Our target is a bacterial protein containing an ArsR-type helix-turn-helix domain. Its binding site is mostly helical and brings together residues from near both ends of the chain.

Here is the target sequence: MTKKIAKSSKQTKEIYQRNAEIYKLLANPIRLEILDILKDREVSLDELSERVGIRKPNTSQHLAILRYLKVVTVRKEGQKAFYKIVDKRITEPSKILQKLWGNKSF

And here is our starting design, an 88-residue helical minibinder: GEEELRELMRAFARSSVEVHRILLARAKPEFREAAREEGGEATPEEEEAFEAALAGMFRQAFQQQIAEFPPEVREGLVAFMEEAMAEQ

This is the structural model for those sequences.
Amino acid sequence: MTKKIAKSSKQTKEIYQRNAEIYKLLANPIRLEILDILKDREVSLDELSERVGIRKPNTSQHLAILRYLKVVTVRKEGQKAFYKIVDKRITEPSKILQKLWGNKSF
Amino acid sequence: GEEELRELMRAFARSSVEVHRILLARAKPEFREAAREEGGEATPEEEEAFEAALAGMFRQAFQQQIAEFPPEVREGLVAFMEEAMAEQ
Repeated sequence: MTKKIAKSSKQTKEIYQRNAEIYKLLANPIRLEILDILKDREVSLDELSERVGIRKPNTSQHLAILRYLKVVTVRKEGQKAFYKIVDKRITEPSKILQKLWGNKSF
Repeated sequence: GEEELRELMRAFARSSVEVHRILLARAKPEFREAAREEGGEATPEEEEAFEAALAGMFRQAFQQQIAEFPPEVREGLVAFMEEAMAEQ
């Protein structure tokens, strides 16, 4: 009983931390752009790097974070990796936010 | 005009809360499974605390996203967000 409570507390902390990082996802424009590109279809690392305009190692680092957060999945085909968004509804707030910033009323 | 701005504000707030709900729905089974793997069960009080903590993190992230809007816009966005949160 008591030992498992202590271990459960440690593992619960990791669950809190992992899920807290997802909520911070919306504050990183590069990761949001990657998710927007992925909303309609699978995309290769090479294409993502080109479209986001950053080098492949940096793009791969962002994708590793998104994979860890379980908001993208990867499918391997030989030496190539293809990425897919888990739930495209995650991209909806950022699209609307862009429209808000485009509104000239302020 | 003003109506279009308000509609965009409401839409942003509601879609943001929807994402929070999706993520929370994913996180709750993970939380329960971790408790079971350690030989126990998550109590209702523990699940409520978990949900509240994630809601707090969502609110903080929401505030960060809107921080650079004018104060009246920020106040309206927060009001729409809290309205949407309360509907659950």

Every structure and effect we discuss is computed, with no experimental confirmation. Each variant is built on, and compared with, the current lead.

## Variant 1

We check R6Y, E38A and F69L in silico, and they look like a wash. Binder position 6 has no stable contact either way, and A38 meets target K7. The binder's loop residue F69 touches target L97, L100, W101 and F106, whereas leucine keeps only W101, suggesting that the ring's reach is dispensable. The starting design stays.

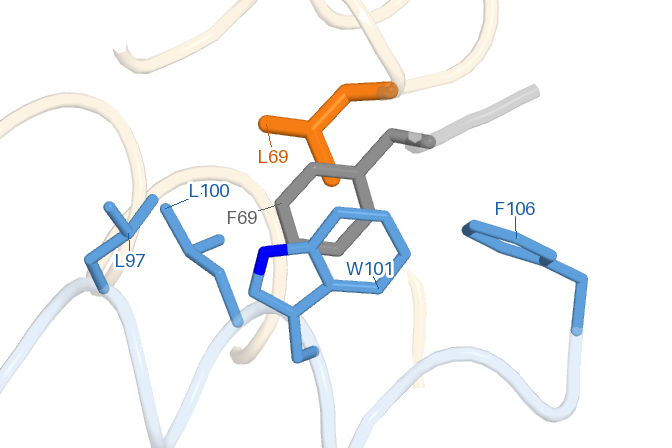
F69L beside target L97, L100, W101 and F106, with the old side chain gray, the new one orange and the target blue. In every panel, a dashed line is a polar contact in that particular model; the text follows the consensus of the predictions, so the two can differ.

## Variant 2

E68G is predicted to enhance affinity. This loop glutamate lies against target W101, which glycine only grazes. Removing a charge beside that ring, or loosening the loop, may help the binder settle: elsewhere, its F31 gains target Y16 and its A34 gains target Q11 and T12. This becomes the current lead.

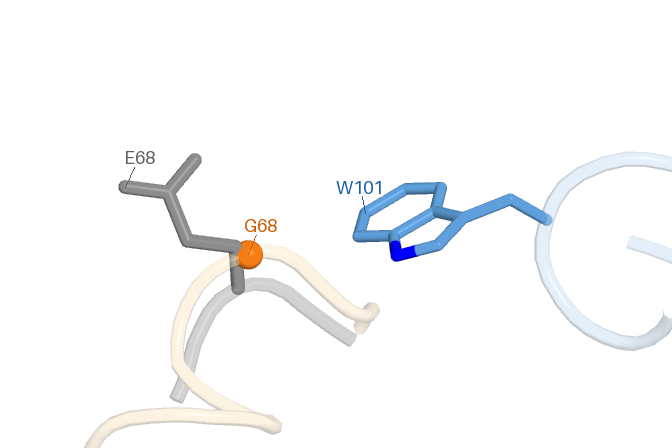
E68G beside target W101.

## Variant 3

L8F, M9L and A53G are predicted to make a far poorer binder. In helix 1, F8 keeps target K99 but exchanges L100 and N103 for F106, while position 9 remains peripheral. In helix 2, G53 nearly loses target Y16. Either disturbance could contribute, and we keep none of these changes.

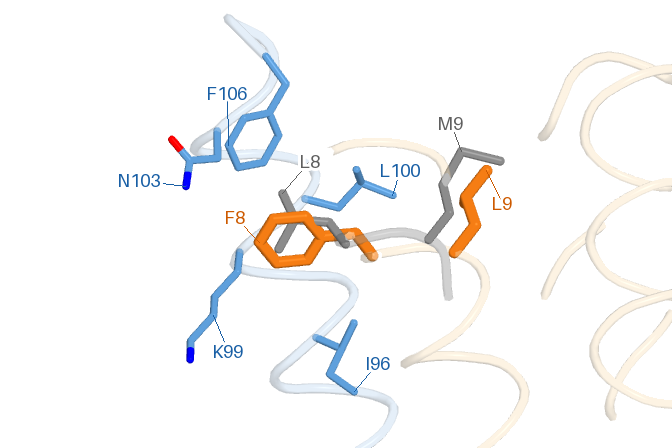
L8F and M9L near target K99, L100, N103 and F106.

## Variant 4

Following F69M, modelled binding is essentially unaltered. Methionine retains target L100 and W101 but loses L97 and F106. A flexible hydrophobic side chain apparently suffices here, and the current lead stays.

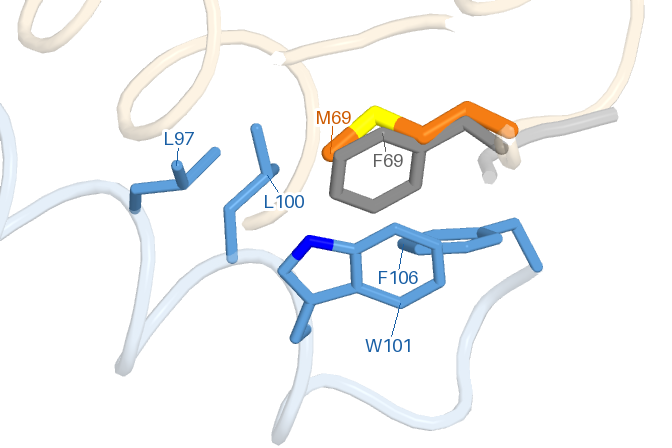
F69M among target L97, L100, W101 and F106.

## Variant 5

R26Q and A53F are expected to make the binder stickier toward the target. Q26 keeps arginine's hydrogen bond to the backbone of target K70, losing the one to L69. F53 extends alanine's contact with target Y16 to A20 as well. Fuller hydrophobic packing is a plausible reason, though we cannot separate the changes. Both carry forward.

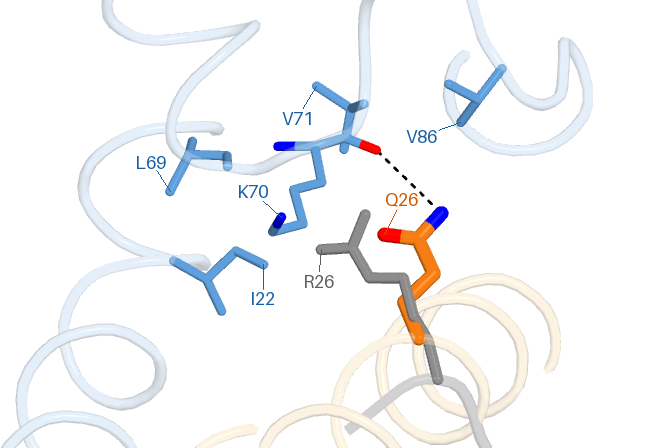
R26Q near target L69, K70 and V71.

## Variant 6

In the predictions, A27F and F58W appear to compromise binding. Binder A27 only brushes target N19, whereas F27 presses against R18, N19, I22, L69 and K70. W58 still meets target Y23. Either larger ring may crowd the interface, since binder F31 and A34 lose contacts with target Y16 and T12. We drop both.

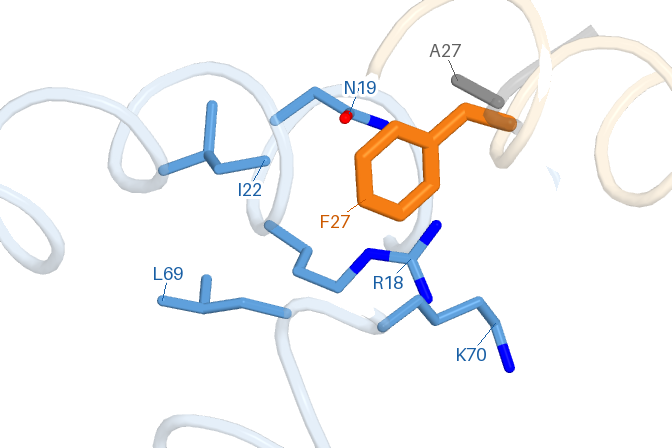
A27F among target R18, N19, I22, L69 and K70.

## Variant 7

Checked in silico, F12I, F50L and F53V look like a major downgrade. Three aromatic side chains shrink, and each loses a target partner: P93, I15 and A20, respectively. Thinner packing along both helices probably explains the drop, and the current lead stands.

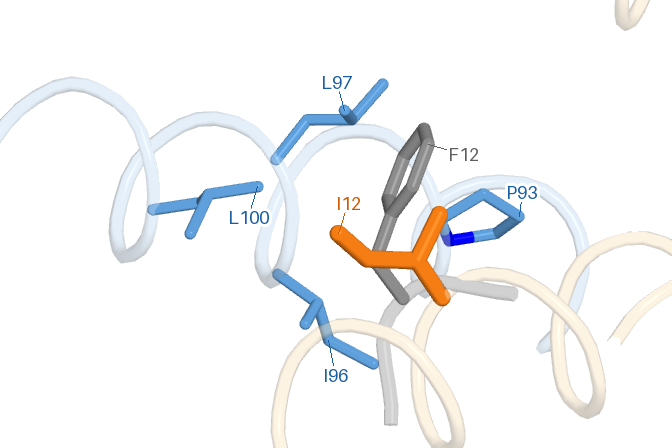
F12I beside target P93, I96, L97 and L100.

## Variant 8

F12M with S16N is computed to lower affinity sharply. In the current lead, F12 sits against target P93, I96, L97 and L100, with S16 at the edge of P93. The variant has no reliable placement, so we can only suspect that this hydrophobic patch is disrupted. Neither change stays.

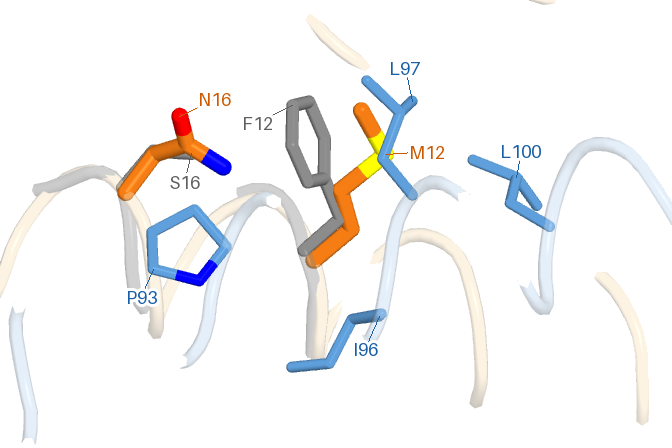
F12M and S16N laid onto the earlier design's pose, near target P93, I96, L97 and L100.

## Variant 9

Against the current lead, A27S, A35K and M57S are predicted to give a better binder. S27 turns a glancing contact with target N19 into a hydrogen bond, a job that suits a small hydroxyl group. Position 35 still only skims target T12, and S57 gives up methionine's packing on target A20. Binder E37 and E38 also gain hydrogen bonds to target Q11 and T12. These polar contacts may explain the gain, and all three changes carry forward.

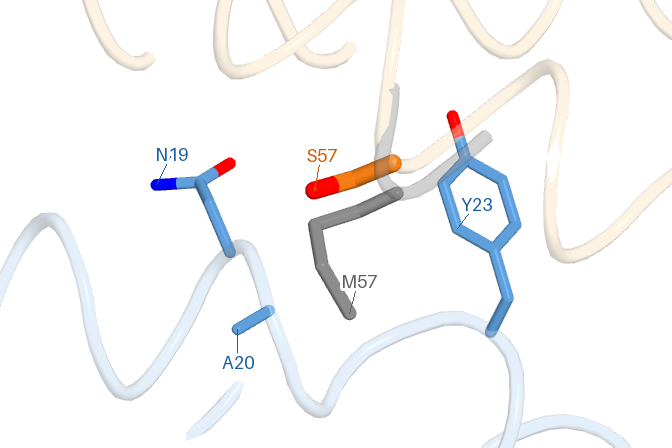
M57S near target N19, A20 and Y23.

## Variant 10

Following E18K, S27K and E30D, predicted binding is reduced. K18 replaces a salt bridge to target R89 with two neighbouring positive charges. K27 trades the hydrogen bond to target N19 for one to the Y68 backbone. The shorter D30 keeps its salt bridge to target K70 but loses R18 and I15. Poorer charge pairing seems a likely cause, so the current lead remains.

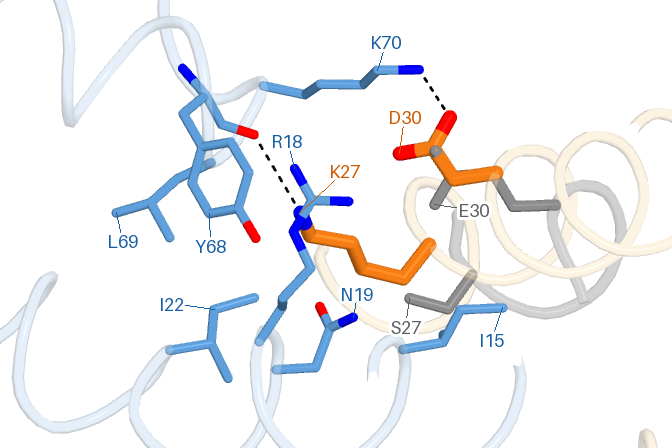
E30D and S27K near target R18, N19, Y68 and K70.

## Variant 11

M9H and F50L leave the modelled binder about as sticky as before. Histidine, like methionine, rests on target L100. L50 loses target I15 but holds Y16, so the ring at position 50 seems optional. Neither is adopted.

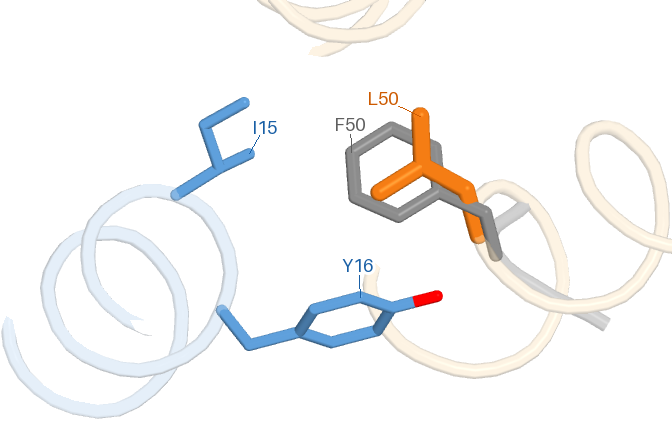
F50L beside target I15 and Y16.

## Variant 12

L8F and E38D appear to weaken computed binding. F8 retains target K99 and L100 but loses N103, and binder G1 and L5 lose contacts with the target's tail, as in variant 3. D38 keeps the hydrogen bond to target T12 but loses those to S9. Extra bulk, shorter reach or both may be responsible, and we discard the pair.

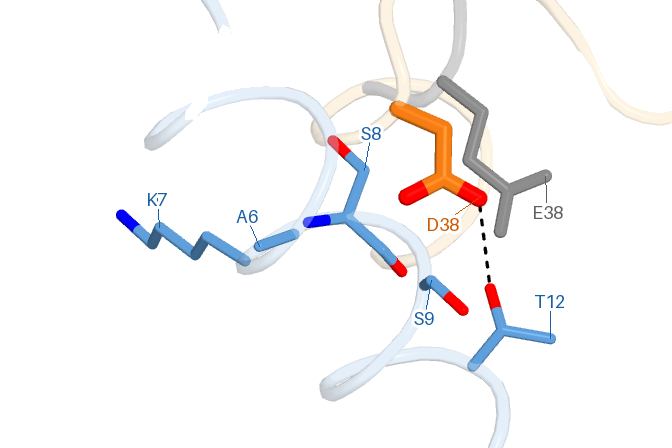
E38D near target S9 and T12.

## Variant 13

We check E18W in silico, and it looks like a downgrade. Glutamate packs against target R89 and forms a salt bridge with it, while tryptophan finds no lasting partner. As a single change, this is our clearest evidence that the charge pair matters. We keep E18.

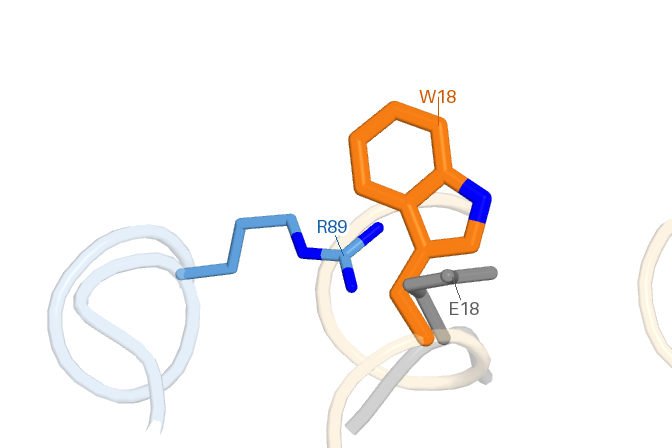
E18W beside target R89.

## Variant 14

S15A, E37R and S57T are predicted to preserve affinity. A15 touches target E92 as well as P93, and T57 fits more closely against target A20 and Y23. R37 exchanges the hydrogen bond to target Q11 for one from its own backbone to target S8. These shifts may be minor or may cancel, and the current lead stays.

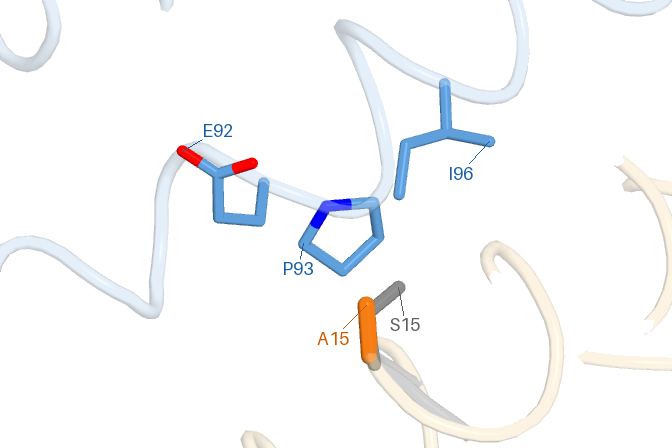
S15A near target E92, P93 and I96.

## Variant 15

F58G and Q65F are predicted to leave a much poorer binder. Glycine removes the ring that lies against target Y23 and may also destabilize helix 2. F65 reaches target A27 and L97, where glutamine has no consistent contact, but that apparently cannot compensate. We keep neither.

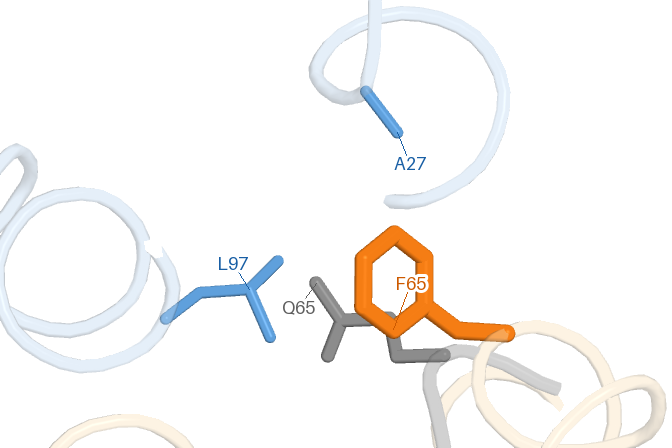
Q65F beside target A27 and L97.

## Variant 16

Following F12L, V19H and F69W, predicted binding falls steeply. In the current lead, F12 covers target P93, I96 and L97, V19 meets target I90 and P93, and F69 lies by target W101. A polar histidine might suit this hydrophobic surface poorly, but without a dependable pose we cannot assign a cause. All three are dropped.

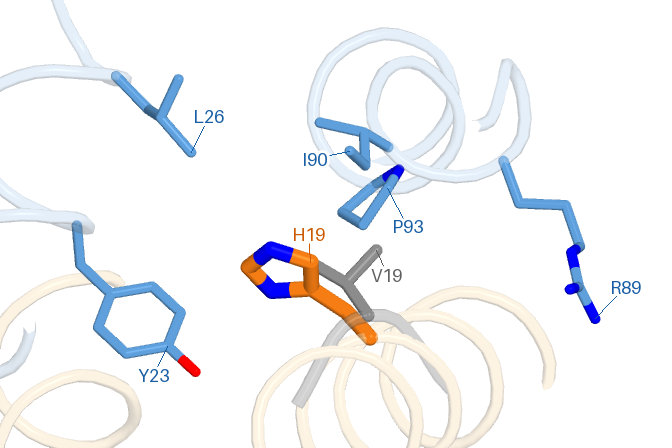
V19H laid onto the earlier design's pose, near target Y23, I90 and P93.

## Variant 17

E37R and Q60E are expected to make the binder neither more nor less sticky. Arginine hydrogen-bonds to target Q11 as glutamate does, plausibly because an amide can partner either. Binder position 60 stays out of steady contact. The current lead is unchanged.

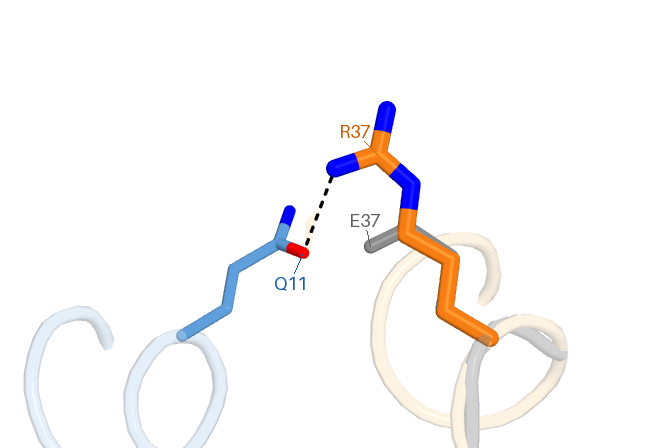
E37R beside target Q11.

## The final design

The best design overall is variant 9, carrying R26Q, A27S, A35K, A53F, M57S and E68G. It is predicted to bind far better than the start, with a confidently modelled interface.

Here is its sequence: GEEELRELMRAFARSSVEVHRILLAQSKPEFREAKREEGGEATPEEEEAFEAFLAGSFRQAFQQQIAGFPPEVREGLVAFMEEAMAEQ

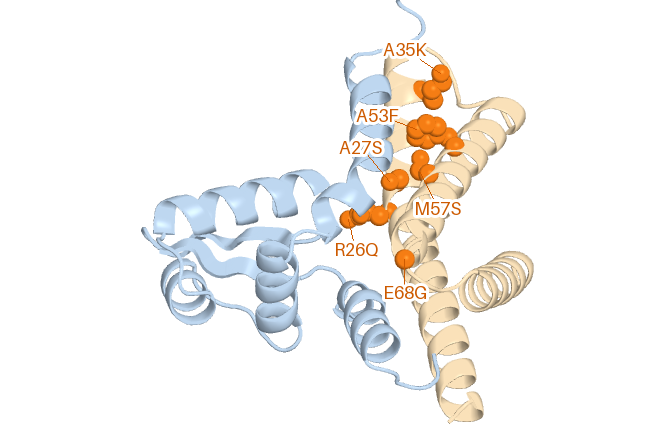
The whole final complex, with the target pale blue, the binder pale orange and side chains that differ from the start as orange spheres.

## What this target wants

The predictions favor hydrophobic side chains on two patches. Binder L5, L8, F12 and V19 cover the target's last helix and tail, while binder F50, F53 and F58 cover target I15, Y16, A20 and Y23. Phenylalanine looks worth keeping at 12, 53 and 58, although that evidence comes from combined changes. Positions 50 and 69 tolerate leucine.

Around those patches, the predictions favor glutamate at 18 for target R89, at 30 for target R18 and K70, and at 38 for target S9 and T12. They also favor glycine at 68, and designs with glutamine at 26 and serine at 27, facing target K70 and N19. They lean against bulky residues at 8 and 27, shortened acids at 30 and 38, and loss of the negative charge at 18.